Designing a minibinder against a HicB-like antitoxin

The target is a Desulfovibrionaceae protein containing a HicB-like antitoxin domain; the sequence may cover only one domain. Its site spans strands, helices and loops, mixing acidic and hydrophobic side chains.

Target sequence: MKRYYPCAIVPEDEGGYSVYFPDVPNCFTCGDTLEDALEMAEDVLAMMLQSMAEERKDIPEPSDIERVKRAVAAERAEGGLSMPDATVYQFVAAPSLDMVPVRVSVSFPKSVLALIDQKASVHGMTRSGFLARAAQAYGA

Starting 79-residue binder: MSDRVERLVERIEAEVSAGNREKARWAIRRLFAVMRAESRGDPERRELVKRLNPILVRSQDDLDPEEVIEIARAFLRRR

In silico complex, binder last:
Amino acid sequence: MKRYYPCAIVPEDEGGYSVYFPDVPNCFTCGDTLEDALEMAEDVLAMMLQSMAEERKDIPEPSDIERVKRAVAAERAEGGLSMPDATVYQFVAAPSLDMVPVRVSVSFPKSVLALIDQKASVHGMTRSGFLARAAQAYGA
Amino acid sequence: MSDRVERLVERIEAEVSAGNREKARWAIRRLFAVMRAESRGDPERRELVKRLNPILVRSQDDLDPEEVIEIARAFLRRR
């Protein structure tokens, strides 16, 4: 199930846009145009959530627009953001963390590994893709 | 494009020297934002930016400016 995180896209006095996700620590980026900022919003959200998963940190829950508005107001008061009045608020889809790969080491007898690779090849899959699919198909 | 990164490093150093902790913190966050944007399409710079992420996850309220500046300087050296 996809999760949607709210962000603020804040026009800057010097031109361009700052992007801020208050729910995700240090999740900032920018773009030269609104279109660039929207693309960077998707990129930075995925990057930071993946990094948090890799660091084995709890993934923050998405909040709401009112929390984002309060965060923008606080950042403006501290001199961090330029023009909160013209801020655009957006929900951005995060990648499913179930789909963020985790590297593991496993051992198999050679004949078992050969069977795995044969079946993966027949189905046009990677070794890991086949194993994941097979695990989903196996009964309890 | 790296011009913004260079200016932000200089601003951070100046604000740290002046003891302006809040302004230094804001400049550091701006630096992250710019480096992330400027690393798009540049695999070497993107790997440098990704090395910031564990620091940022660990040090949400207590960032060491020297760690960030060092990565930013490496970012500037790559073309």

All structures and binding effects here are computed predictions, not measurements. Each step modifies the incumbent, the best design so far. Binder residues are labelled as such or given by position; all others are the target's.

1. Problem: What follows from P to E at position 54, in helix 3, where proline grazes the target's E55? Solution: Predicted binding is reduced. Glutamate finds no lasting partner, and hydrogen bonds to S18, N26 and T29 disappear elsewhere. Repulsion from E55 may shift the binder.

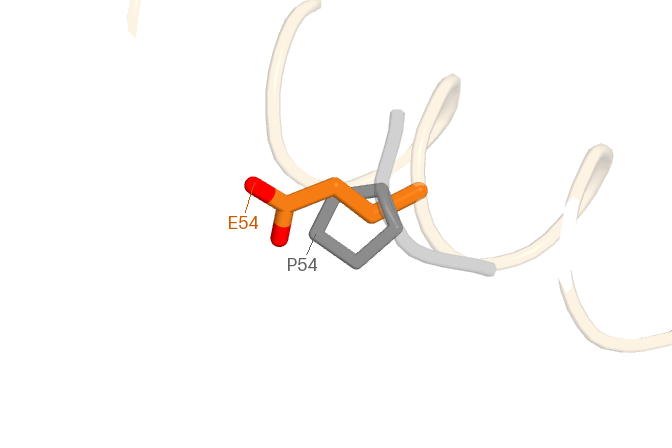
P to E at position 54, old side chain gray and new orange, with no target residue (blue elsewhere) near enough to draw. Each close-up shows one of several predicted models, with close polar atoms joined by dashes; only those that persist from model to model count as bonds in the text.

2. Problem: Three binder arginines pair with D32, E12 and D43, respectively. What about R to Q at position 4, R to Y at position 30 and R to E at position 46? Solution: The modelled interface deteriorates sharply. No reliable pose emerges, plausibly because three charge pairs vanish together.

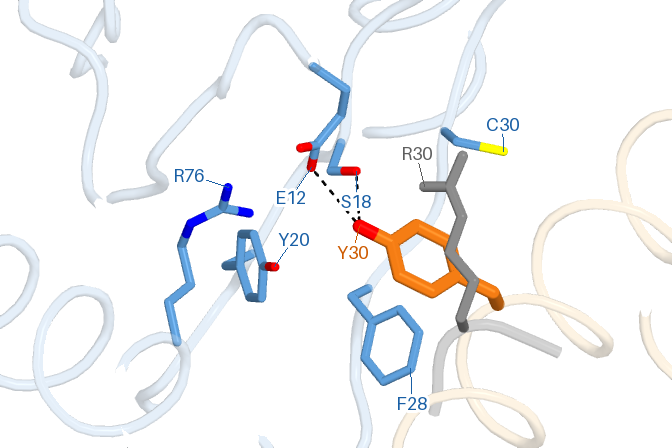
R to Y at position 30, near target E12 and S18.

3. Problem: Does E to M at position 22, in helix 2 beside the like-charged E78, matter? Solution: Predicted binding is essentially unchanged, and the incumbent stays. Methionine rests against E78, so the repulsion it removes is probably minor.

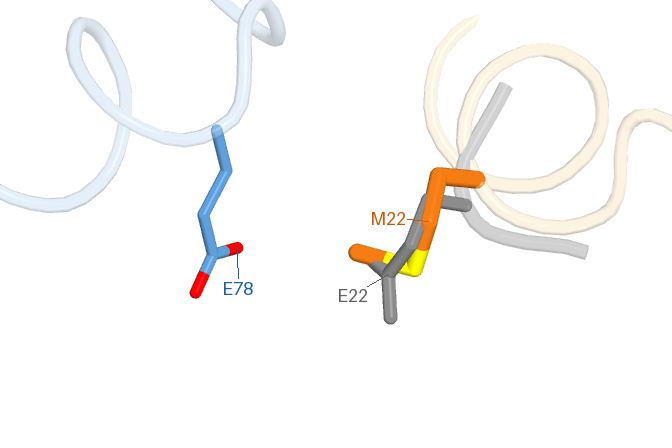
E to M at position 22, beside target E78.

4. Problem: A helix 2 tryptophan lies against E75, E78 and G80. What does W to H at position 26 do? Solution: It is predicted to stabilize the complex greatly, giving a new incumbent. Histidine still touches E78 and G80, while binder R36 and K50 gain contact with M47. The smaller ring may let the helices settle differently.

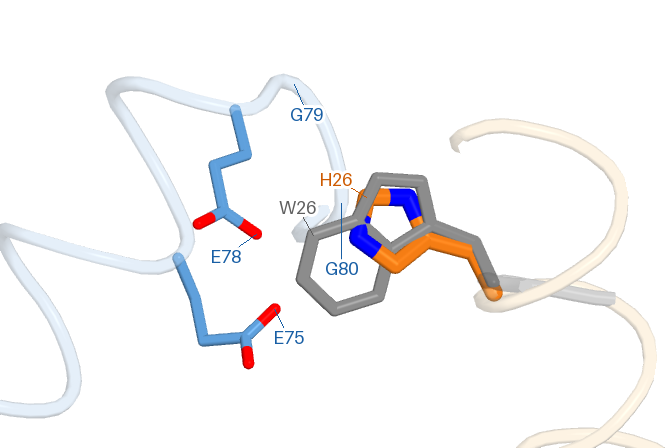
W to H at position 26, near target E75, E78 and G80.

5. Problem: Consider A to V at position 37, R to L at position 40 and R to Y at position 46. Alanine touches C30 and M40, and the arginines pair with E39 and D43. What happens? Solution: Predicted binding is greatly reduced, with no dependable placement. Uncharged replacements probably suit these acids poorly.

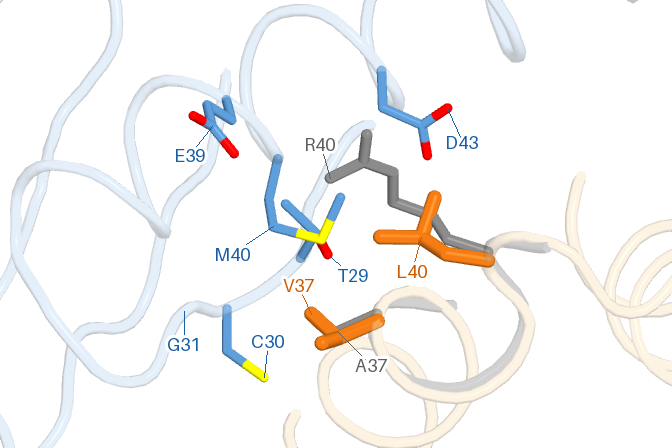
A to V at position 37 and R to L at position 40, near target E39 and M40.

6. Problem: Binder R36 hydrogen-bonds to the N26 and F28 backbones, binder V57 touches S51, M52 and E55, and binder Q60 meets P25. How do R to Y at position 36, V to Q at position 57 and Q to R at position 60 fare? Solution: They are predicted to destabilize the complex severely. Tyrosine hydrogen-bonds to D43, but the old backbone bonds and the packing at positions 57 and 60 disappear, perhaps outweighing that gain.

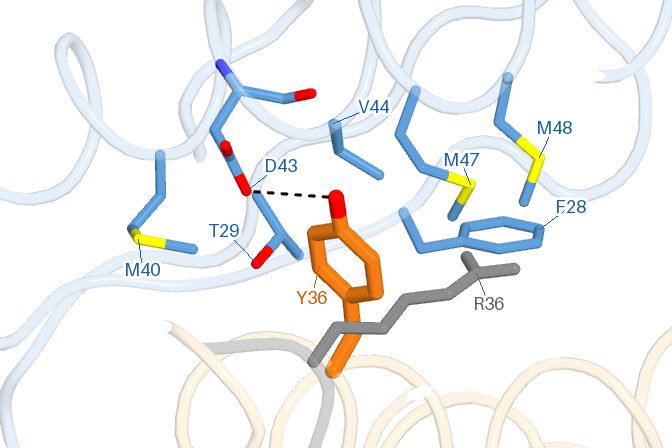
R to Y at position 36, near target F28 and D43.

7. Problem: Take R to H at position 36, A to R at position 37 and R to H at position 58. The originals contact, respectively, the N26 and F28 backbones, C30 and M40, and E55 and K57. What results? Solution: The modelled interface improves, and all three carry forward. Binder H36 hydrogen-bonds to T29 and D43 amid M40, V44 and M47. Binder R37 forms salt bridges with D32 and D36, while binder H58 hydrogen-bonds to E55 without placing a like charge beside K57. Better charge matching may contribute, though no substitution is isolated.

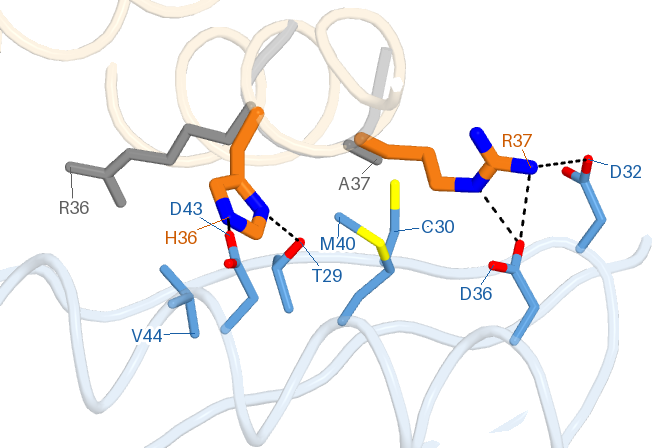
R to H at position 36 and A to R at position 37, near target T29, D32, D36 and D43.

8. Problem: What comes of E to A at position 22, V to L at position 49 and L to T at position 56? Glutamate touches E78, valine M47, and the original leucine N26 and M48. Solution: Predicted binding is reduced. Position 49 keeps M47, but threonine only brushes N26, losing the backbone hydrogen bond and M48 packing. It may be too short and polar.

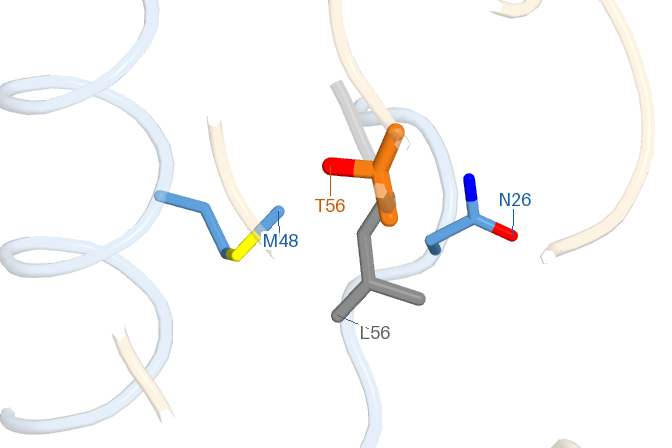
L to T at position 56, near target N26 and M48.

9. Problem: Binder H26 hydrogen-bonds to E75 and E78, binder R30 to S18, and binder R46 pairs with D43. What about H to P at position 26, R to Y at position 30 and R to W at position 46? Solution: The modelled interface deteriorates greatly. Those polar interactions vanish, although tryptophan lies against D43 and M47. Proline may also distort helix 2.

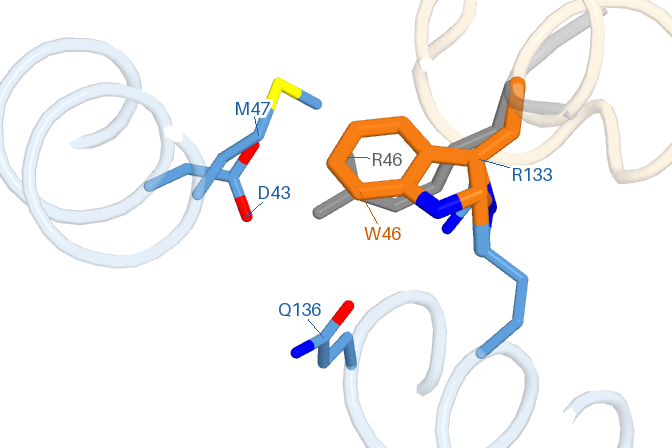
R to W at position 46, near target D43 and M47.

10. Problem: Try R to L at position 25, A to G at position 33 and Q to G at position 60. Arginine pairs with E78, alanine touches F28 and T29, and glutamine skims N26. Any effect? Solution: Predicted binding holds about level, and nothing is kept. All three contacts weaken or vanish, so they do not explain this tolerance.

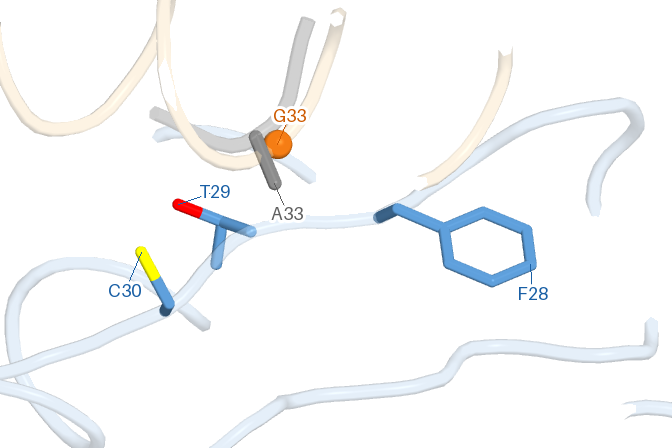
A to G at position 33, near target F28 and T29.

11. Problem: What does Q to P at position 60 do, in the loop skimming N26? Solution: Predicted binding is about unchanged, leaving the incumbent in place. A backbone hydrogen bond to N26 forms but apparently adds little.

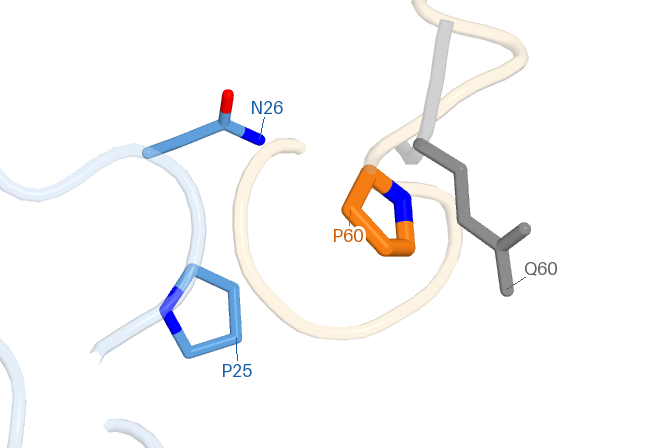
Q to P at position 60, near target P25 and N26.

12. Problem: A helix 3 lysine rests on M47. How does K to R at position 50 fare? Solution: The modelled interface is comparable, and lysine stays. Arginine keeps M47 and reaches R133, where repulsion may offset the added packing.

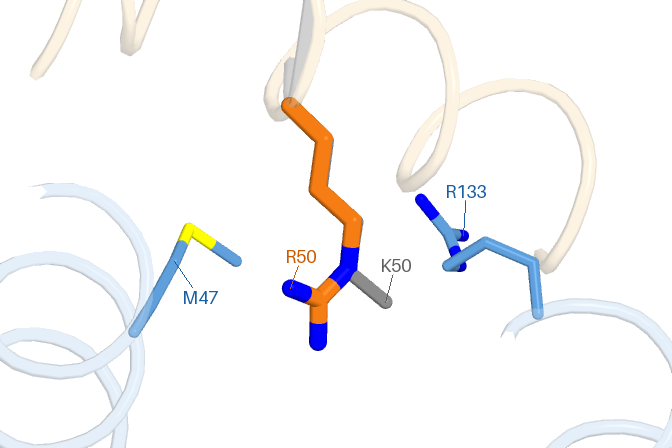
K to R at position 50, near target M47 and R133.

13. Problem: Binder E22 lies against E78. What does E to M at position 22 do in this incumbent? Solution: Again predicted binding hardly moves, and glutamate stays. Methionine also touches E78, suggesting that charge matters little here.

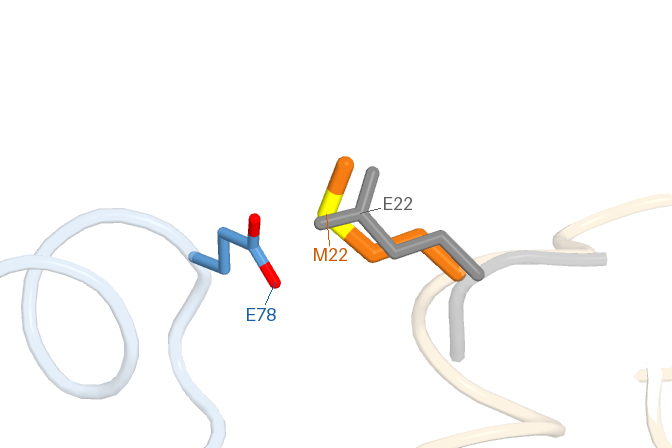
E to M at position 22, beside target E78.

14. Problem: Binder H36 hydrogen-bonds to T29 and D43, binder R46 pairs with D43, and binder H58 hydrogen-bonds to E55. What follows H to V at position 36, R to E at position 46 and H to A at position 58? Solution: Predicted binding falls steeply, and the binder cannot be placed reliably. D43 probably loses two partners while facing a new negative charge.

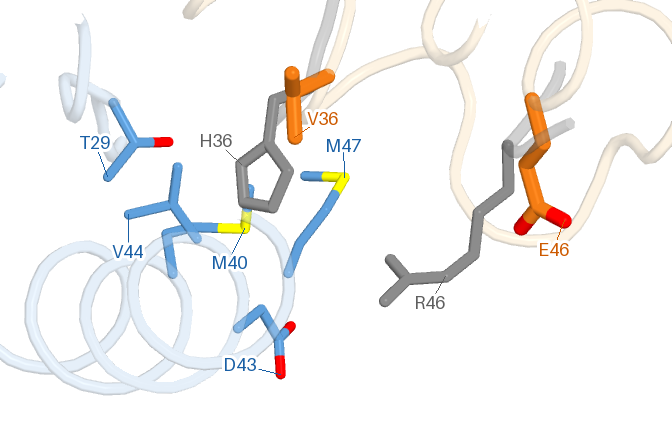
H to V at position 36 and R to E at position 46, near target T29 and D43.

15. Problem: Along helix 2, glutamate touches E78, arginine engages N26, F28 and E75, and alanine meets F28 and T29. What about E to Y at position 22, R to K at position 29 and A to E at position 33? Solution: Together they are predicted to destabilize the complex markedly. Tyrosine finds no steady partner, and lysine keeps F28 and E75 but loses N26. The new glutamate lies against the strand, where burying a charge may be costly.

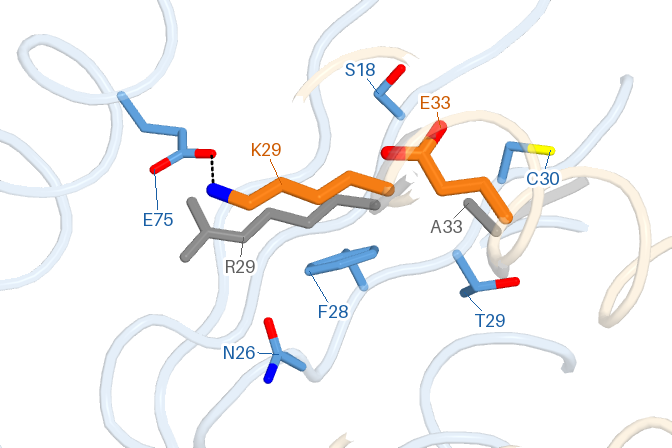
R to K at position 29 and A to E at position 33, near target F28, T29 and E75.

16. Problem: Consider H to W at position 26, N to A at position 53 and Q to P at position 60. Histidine hydrogen-bonds to E75 and E78, asparagine touches M47 and S51, and glutamine skims N26. What happens? Solution: Predicted binding is improved, making this the incumbent. Tryptophan now lies against G79 and L81, alanine keeps M47, and proline meets P25 while its backbone hydrogen-bonds to N26. Binder V57 gains M48. Tryptophan's different seating may reconcile this with step 4, but individual credit is uncertain.

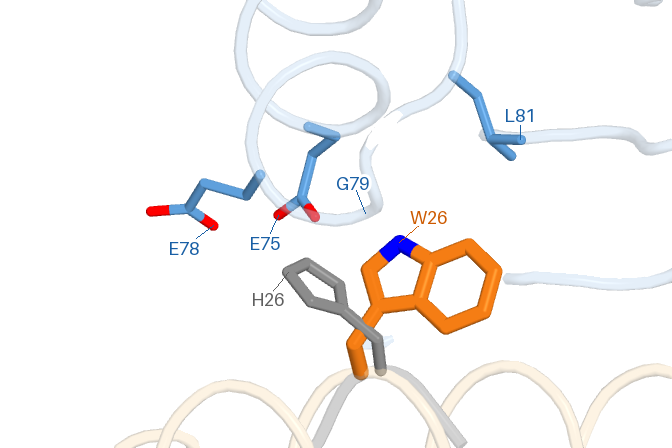
H to W at position 26, near target G79 and L81.

17. Problem: Binder H36 bridges T29 and D43, binder L56 contacts N26 and M48, and binder L63 grazes N26. How do H to G at position 36, L to A at position 56 and L to F at position 63 fare? Solution: The modelled interface deteriorates drastically, leaving no trustworthy pose. Shrinking two well-packed side chains probably hollows out the interface.

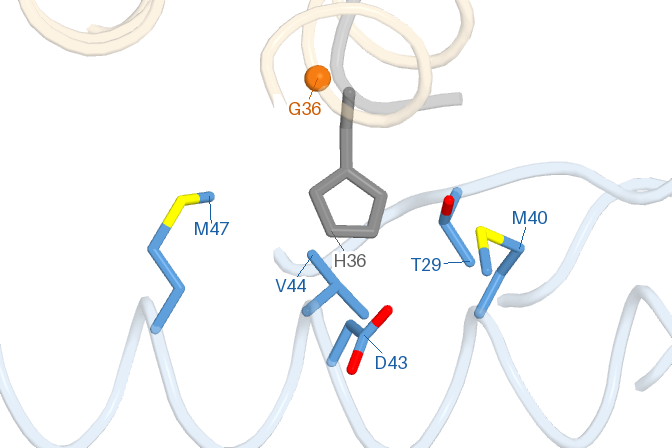
H to G at position 36, near target T29 and D43.

18. Problem: What results from F to Y at position 32, H to M at position 36 and A to M at position 53? Phenylalanine touches V44 and M48, histidine bridges T29 and D43, and alanine meets M47. Solution: Predicted binding is much reduced. Tyrosine touches F28 instead, and position 36 loses its hydrogen bonds. Added M48 contact at position 53 apparently cannot compensate.

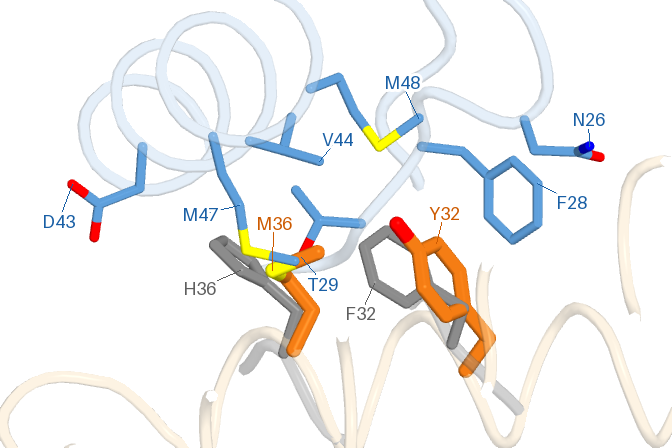
H to M at position 36 and F to Y at position 32, near target F28, V44 and M47.

19. Problem: Binder R29 pairs with E75, binder R37 with D32 and D36, and binder H58 hydrogen-bonds to E55. What about R to E at position 29, R to V at position 37 and H to A at position 58? Solution: The modelled interface deteriorates. Glutamate faces the like-charged E75, valine keeps only C30 and M40, and alanine loses E55. Poorer charge complementarity is a likely cause.

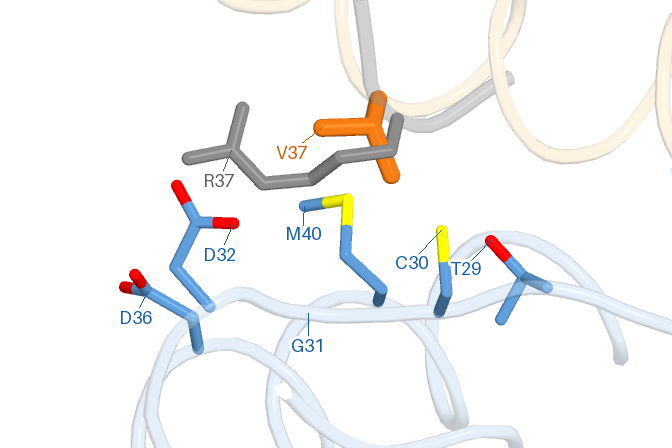
R to V at position 37, near target D32, D36 and M40.

The best design comes from step 16, building on steps 4 and 7, with tryptophan restored at position 26. Its interface is confidently modelled, and predicted binding is greatly improved over the start.

Final sequence: MSDRVERLVERIEAEVSAGNREKARWAIRRLFAVMHRESRGDPERRELVKRLAPILVHSPDDLDPEEVIEIARAFLRRR

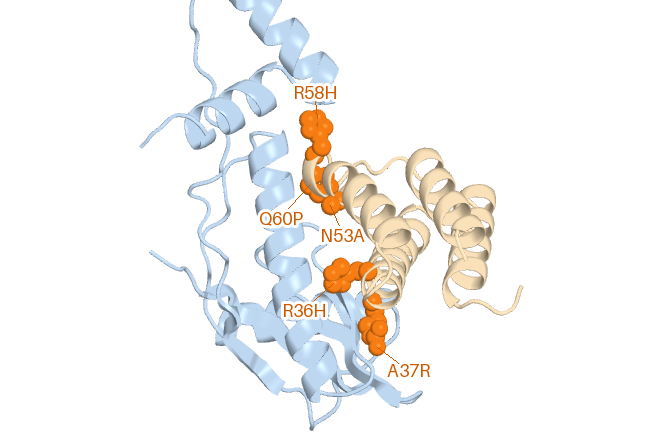
The final complex, target pale blue and binder pale orange, with side chains differing from the start as orange spheres.

What does this target want? The predictions favor hydrophobic packing from helices 2 and 3, bordered by positive charge. Histidine at position 36 links T29 and D43, while arginines at positions 29, 37, 40 and 46 meet the target's acids. Nonpolar side chains at positions 32, 49, 53, 56 and 57 cover V44, M47, M48 and M52, and a small residue at position 33 fits against F28 and T29. Position 26 takes histidine or tryptophan, apparently depending on context.

The predictions disfavor acids at positions 29, 33, 46 and 54, losing arginine at position 46, shortening leucine at position 56, and tyrosine, valine, glycine or methionine at position 36. Except at position 54, these cautions rest on combined substitutions, so each position's share remains an inference.